The surface this binder covers, on a DUF2490 domain-containing protein from Sphingobium, is made mostly of β-strands, with a few loop residues. The minibinder, 71 residues long, lays two helices across it. Every structure and binding change below is a computed prediction, not a measurement.

Target: MMFAMREYICPTALAMLVLPFSARAADQEAQTWISAGGVAQIDDNDRVGIETSYRLRPADDQLLQRITLDHRIADGVQLGGGFAFVTSRKQKEMRFHQQLIIDLGVLQSRTRLEQRYIDSAARPAWRLRERIQLDIPLEKQRKWFLLTSAEFFFELHKPSAVQDSELVTTRQLIGLRHVLTPQLGIQLSYMRQHSFPDDRPDEVVHVPWLAIAWRL

Starting binder: MSSSESSSEKELRKALIRLSIAQIEGLIKNVEEFKESVKENSGDKDLVEQLEAGIKLLKKIKKIFEKKLKE

Predicted structure:
């Protein structure tokens, strides 16, 4: 019997997406994220994404608002950009980003290159992020999906002579997505964020995350 | 456009478009307030120009959704 790759999830790739990173002696925090957003197909090749995410944090709540515009350049390949505003009582940040999205069945790769203007900083902080995501139907009617992802964040704005980039944060997510109607879905997930600051203990954040998503 | 769209499906679609417009409007308002703060505090002309460009793009996207709402 011939083994078809699209019918089977590679166990090694799945294990890498869900394995926790060790954070011994790390500062621990819990947050709750509540998000609402959607994607509108504005013509055959162009798509607008909208996201609002409210993040309940112990010291200072955070609001993220994002708009993306993506253009389909080939089957399963989109090239685009976005603009985000991230606010809390203590900080305001504007982000521009460029992104590449590659869809291969249940697998998605999303690459973002960000320019982050934090408060009134004179120059942006540059950050590269790569997300690998699996969105796996759990039954034939495609109403329930297992969602899992890993995302890696690399800082690029440091002019270090010996390093061009530094891994600064990882995110690992597992959740369930439920299709309520063809236009509307909900997601309940757990996300673990692990950060590696230079002169402080590692930080681990545990995030129950409720999201509402629509398609137009 | 589908003429077979049910009344409840049409009302849901319109509600989701209105929610999208509200999210865009909220973002525009917040970015406008931030732009004024940058002008008052630092006066960084390059950042203000980037914020103004962002606001113009957001307003264009809002108009696209407003057009879809009338369909």
């Amino acid at each position: 019997m011939m083994f078809a790759m699209r019918e089977y999830i590679c166990p090694t790739a799945l294990a890498m997406l869900v394995l926790p990173f060790s954070a011994r002696a790390a500062d621990q925090e819990a947050q709750t994220w509540i998000s609402a957003g959607g994607v509108a197909q504005i013509d055959d090749n162009d798509r607008v994404g909208i996201e609002t995410s409210y993040r309940l944090r112990p010291a200072d709540d955070q609001l993220l608002q994002r708009i993306t515009l993506d253009h389909r350049i080939a089957d399963g390949v989109q090239l685009g950009g976005g603009f985000a505003f991230v606010t809390s009582r203590k900080q305001k940040e504007m982000r521009f980003h460029q992104q590449l999205i590659i869809d291969l069945g249940v697998l998605q790769s999303r690459t973002r290159l960000e320019q982050r203007y934090i408060d009134s900083a004179a120059r942006p902080a540059w950050r590269l992020r790569e997300r690998i995501q699996l969105d796996i139907p759990l039954e034939k009617q495609r109403k329930w999906f297992l969602l899992t992802s890993a995302e890696f964040f690399f800082e690029l704005h440091k002019p270090s002579a010996v390093q061009d980039s530094e891994l600064v944060t990882t995110r690992q997510l597992i959740g369930l997505r439920h299709v309520l109607t063809p236009q509307l879905g909900i997601q309940l997930s757990y996300m673990r964020q692990h950060s590696f600051p230079d002169d402080r203990p590692d930080e681990v954040v545990h995030v129950p995350w409720l999201a509402i998503a629509w398609r137009l | 456009m589908s003429s077979s769209e049910s009344s409840s499906e049409k009302e849901l679609r319109k509600a989701l478009i209105r929610l999208s417009i509200a999210q865009i409007e909220g973002l525009i308002k917040n970015v406008e307030e931030f732009k004024e703060s940058v002008k008052e505090n630092s006066g960084d002309k390059d950042l203000v120009e980037q914020l103004e460009a962002g606001i113009k793009l957001l307003k264009k996207i809002k108009k696209i959704f407003e057009k879809k709402l009338k369909e």

Mutations are always in the binder, and each mutant is compared with the reference, the best design so far.

Problem. Leu27, in helix 1, rests on the target's Gln65 and Ile67, and Phe65, in helix 2, on its Ala40, Val48 and Ile50. Is L27P/F65E likely to make the binder stickier?

Solution. No, likely far less sticky. The mutant cannot be placed on the target with any confidence. Proline may disrupt the helix and glutamate may clash with a hydrophobic patch, but we cannot divide the blame.

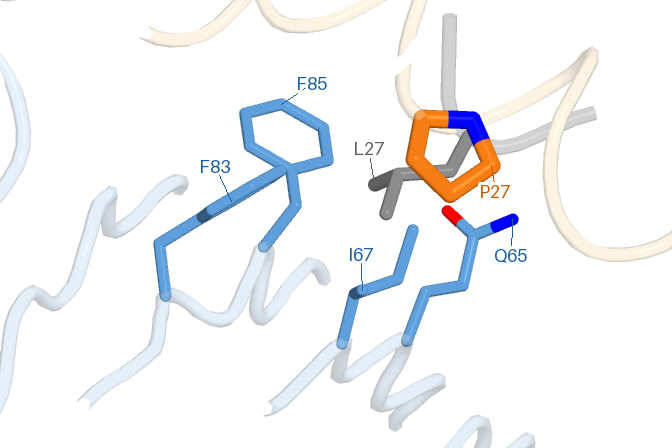
L27P near the target's Gln65, Ile67, Phe83 and Phe85, with the old side chain gray, the new one orange and target residues blue. Here and below, any dashes link polar atoms that lie close in one sampled model; the text goes by what most predictions agree on, which may be fewer bonds.

Problem. Ile17, in helix 1, lies against the target's Leu216. Does I17L favour binding or disfavour it?

Solution. The prediction favours it, and this becomes the reference. Leu17 touches the same residue, so the contacts offer no explanation, though leucine generally suits a helix better than β-branched isoleucine.

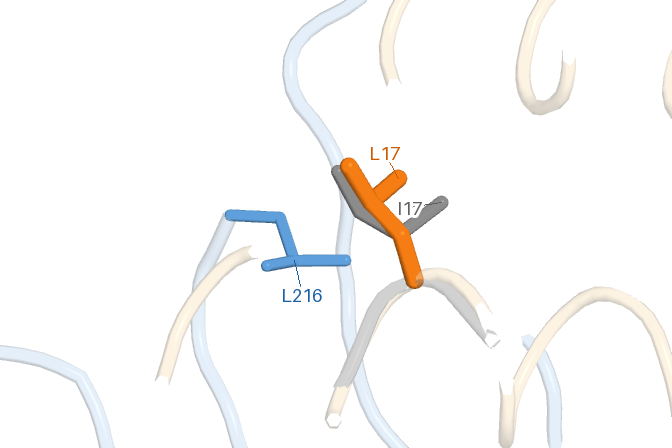
I17L beside the target's Leu216.

Problem. Asn30 hydrogen-bonds to the target's Gln65 and touches its Phe85, while Leu58 meets its Ile67 and Phe83. What does N30D/L58E do to binding?

Solution. Nothing notable; predicted binding holds steady, and the reference stays. Both new residues keep the old partners. Aspartate can still accept a hydrogen bond, and glutamate's methylenes may stand in for leucine.

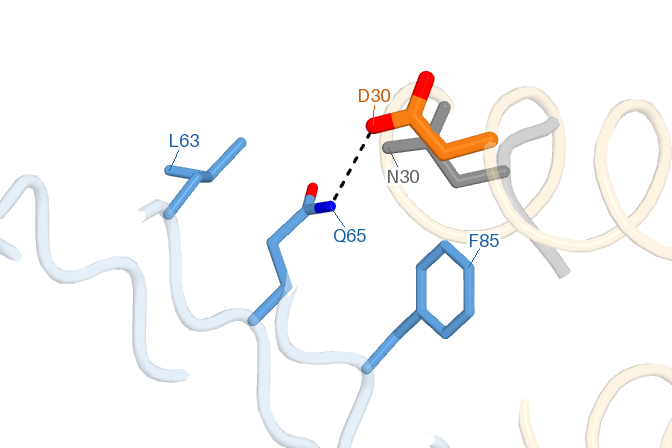
N30D with the target's Leu63, Gln65 and Phe85.

Problem. Phe34 covers the target's Phe85, Lys92 and Met94, and Gln50 touches its Phe96. Does the F34Q/Q50E mutant gain or lose affinity?

Solution. It is predicted to lose affinity, so we set it aside. Gln34 keeps Phe85 and Met94 but misses Lys92, and Glu50 finds no stable partner. Losing the ring, adding a negative charge, or both could be responsible.

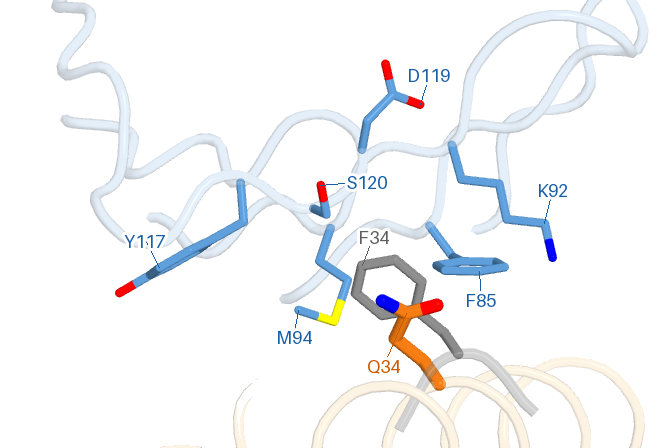
F34Q among the target's Phe85, Lys92, Met94 and Tyr117.

Problem. Lys68, near the end of helix 2, leans on the target's Ile42. Is binding worse or better with K68Q?

Solution. Neither; modelled binding is essentially unchanged, and we keep lysine. Gln68 makes no lasting contact, which suggests this peripheral interaction contributes little.

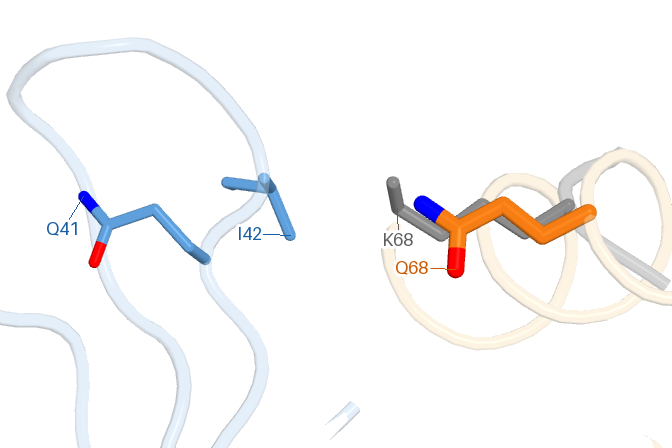
K68Q near the target's Gln41 and Ile42.

Problem. Ser37, in helix 1, grazes the target's Ser120, and Ile64, in helix 2, sits against its Ile42. What is the expected affinity change for S37A/I64A?

Solution. A large predicted decrease, and the mutant is dropped. Neither alanine holds a target contact, and the binder's Gln50 leaves the target's Phe96. Lost hydrophobic packing at 64 is a plausible cause, though neither mutation is tested alone.

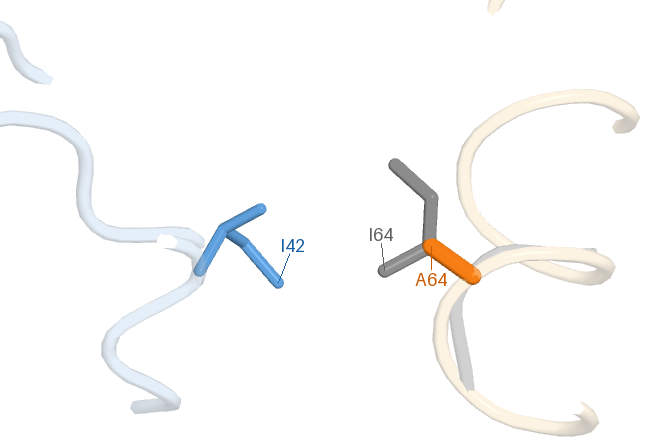
I64A opposite the target's Ile42.

Problem. Gln23, in helix 1, hydrogen-bonds to the target's Thr52 and Ala36 backbone while touching its Ile50 and Trp214. Is Q23M likely to make the binder stickier?

Solution. No, likely less sticky, so glutamine stays. Met23 lies against the target's Ile50, Glu51, Thr52 and Trp214 but makes neither hydrogen bond. This site seems to need a polar amide that packing alone cannot replace.

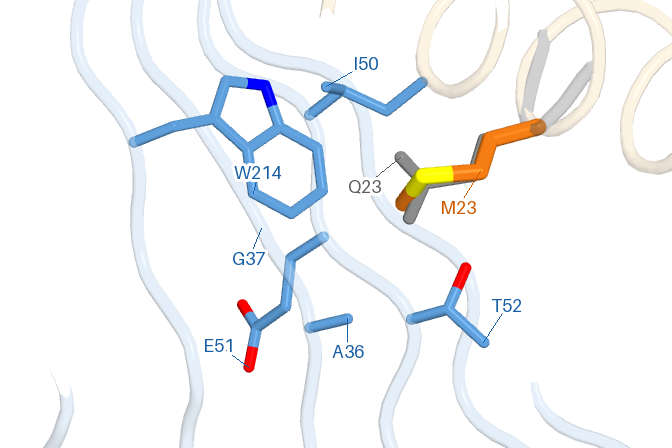
Q23M with the target's Ala36, Ile50, Thr52 and Trp214.

Problem. Gly26 only brushes the target's Gln65, and Leu27 rests on its Gln65 and Ile67. Does G26A/L27F favour binding or disfavour it?

Solution. It favours predicted binding, and both mutations enter the reference. Ala26 still only brushes Gln65, while Phe27 spreads over the target's Gln65, Arg66, Ile67, Phe83, Ala84 and Phe85. The ring may fill this partly aromatic patch and alanine may steady the helix; either could contribute.

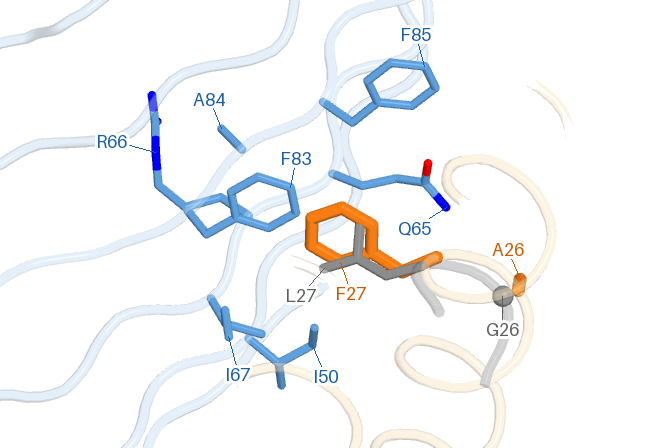
L27F and G26A by the target's Gln65, Ile67, Phe83 and Phe85.

Problem. Leu57, in helix 2, touches the target's Ile67. What does L57M do to binding?

Solution. Nothing notable is predicted, and leucine stays. Met57 additionally reaches the target's Gly82 and Phe83, so more contact need not mean a better design.

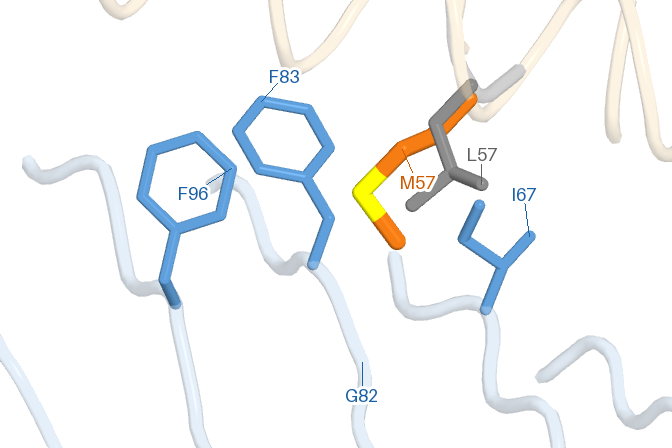
L57M near the target's Ile67, Gly82, Phe83 and Phe96.

Problem. Arg13, in helix 1, lies along the target's Leu216, and Ala26 skims its Gln65. Does the R13S/A26H mutant gain or lose affinity?

Solution. Neither; computed affinity is conserved, and the reference stands. Ser13 hydrogen-bonds to the target's Gln183, perhaps offsetting the lost packing, while His26 remains at the fringe of the interface.

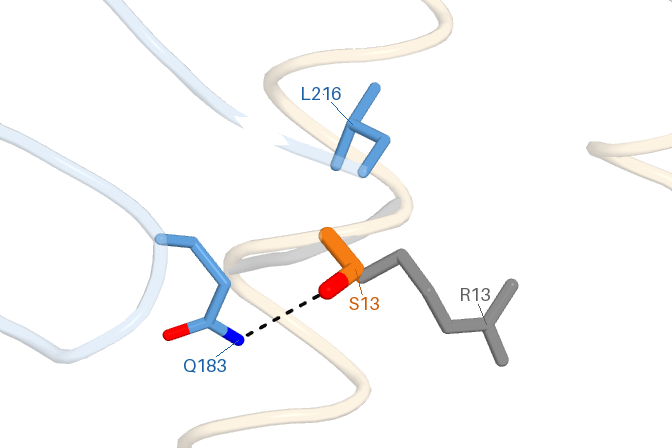
R13S with the target's Gln183 and Leu216.

Problem. Leu12, early in helix 1, contacts the target's Thr181 and Gln183. Is binding worse or better with L12A?

Solution. Neither; the prediction hardly moves, and we retain leucine. Ala12 gives up both contacts, so packing against these polar residues apparently matters little.

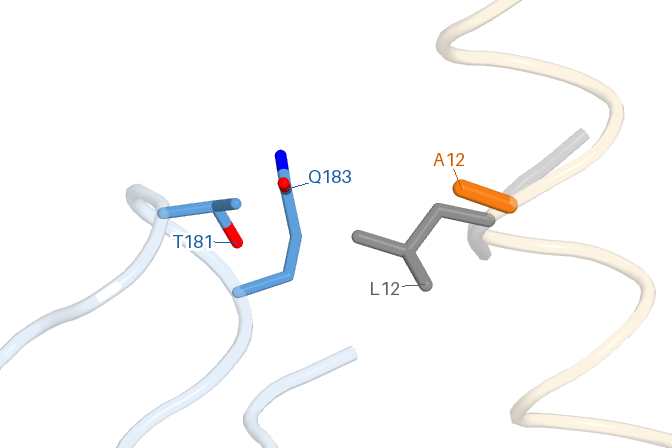
L12A near the target's Thr181 and Gln183.

Problem. In helix 2, Leu51 meets the target's Met94, and Leu58 its Ile67 and Phe83. What is the expected affinity change for L51Y/L58F?

Solution. A large predicted decrease, so neither is kept. Tyr51 adds the target's Phe96 and Phe58 keeps the old partners, while the binder's Leu12, Phe27 and Val31 each lose a contact. The contacts hardly explain so large a drop; one or both rings may crowd the helices.

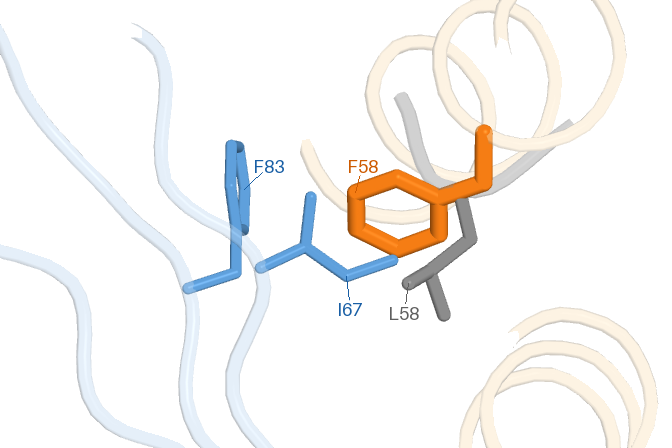
L58F against the target's Ile67 and Phe83.

Problem. Gln50 now touches the target's Met94 and Tyr117, and Leu51 its Met94. Is Q50K/L51S likely to make the binder stickier?

Solution. Yes, likely stickier, and this becomes the reference. Lys50 spans the target's Met94, Phe96 and Tyr117, while Ser51 scarcely reaches Met94. The binder's Asp44 gains a salt bridge to the target's Arg123, and its Phe34 gains Met94 and Asp119. Lysine's long chain and positive charge may suit the aromatic rings, and serine may let the helices settle, but the two are not separated.

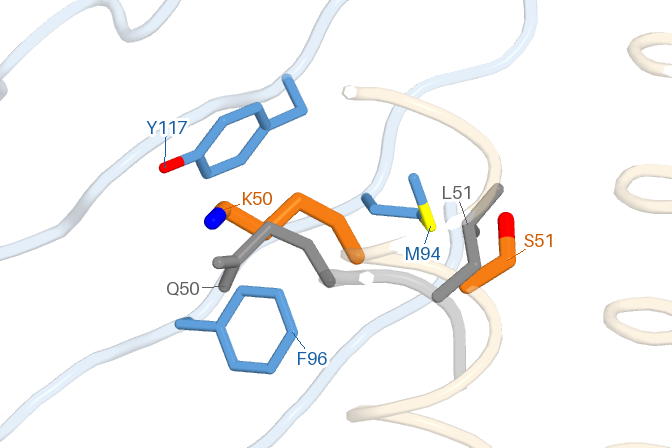
Q50K and L51S with the target's Met94, Phe96 and Tyr117.

Problem. Ser20 hydrogen-bonds to the target's Trp214, and Phe27 covers the patch around its Ile67, Phe83 and Phe85. Does S20W/F27Q favour binding or disfavour it?

Solution. The prediction strongly disfavours it, and the reference stays. Trp20 touches the target's Gly38, Val39, Ile50, Trp214 and Leu216 but loses the hydrogen bond. Gln27 retains only Gln65, now hydrogen-bonding to its backbone. Crowding at 20, lost packing at 27, or both may be the cause.

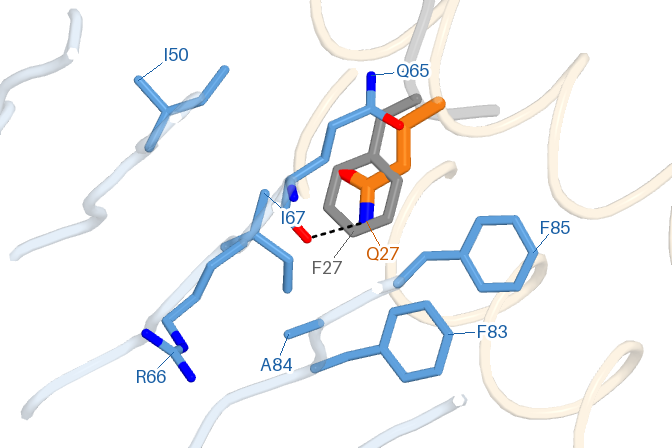
F27Q by the target's Gln65, Ile67, Phe83 and Phe85.

Problem. Asp44, in the loop between the helices, pairs with the target's Arg123, and Leu57 now rests on its Phe96. What does D44N/L57I do to binding?

Solution. Nothing notable; predicted binding holds steady, and neither is adopted. Asn44 loses the salt bridge, and Ile57 only grazes the target's Ile67 and Phe96. The salt bridge therefore seems dispensable.

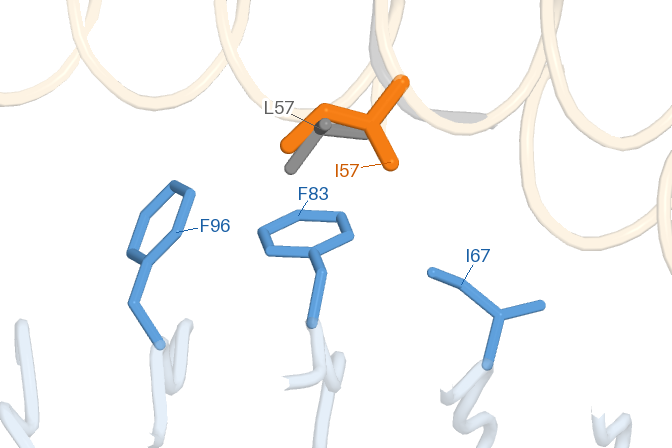
L57I near the target's Ile67, Phe83 and Phe96.

The best design carries I17L/G26A/L27F/Q50K/L51S. It is predicted to bind far better than the start, with a confidently modelled interface.

Final binder: MSSSESSSEKELRKALLRLSIAQIEAFIKNVEEFKESVKENSGDKDLVEKSEAGIKLLKKIKKIFEKKLKE

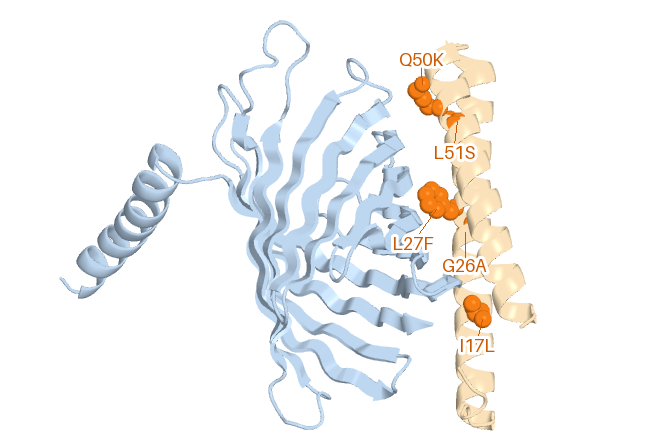
The final complex, with the target pale blue, the binder pale orange and side chains that differ from the start as orange spheres.

What does this target want? In helix 1, the predictions favour leucine at 17 against the target's Leu216, and glutamine at 23 to hydrogen-bond with its Thr52 and Ala36 backbone. The remaining preferences rest on paired mutations and are less certain: a small hydrogen-bonding residue at 20 beside the target's Trp214, alanine at 26 with phenylalanine at 27 over its Ile67, Phe83 and Phe85, and an aromatic ring at 34. In helix 2, they favour lysine at 50 by the target's Phe96 and Tyr117, a small residue at 51, and large hydrophobic side chains at 64 and 65 over its Ala40, Ile42 and Val48.

Binder positions 12, 13, 44, 57 and 68 tolerate the changes tried. The predictions argue against methionine at 23 and, as parts of pairs, against proline or glutamine at 27, glutamate at 50 or 65, alanine at 64, and bulky rings at 20, 51 and 58.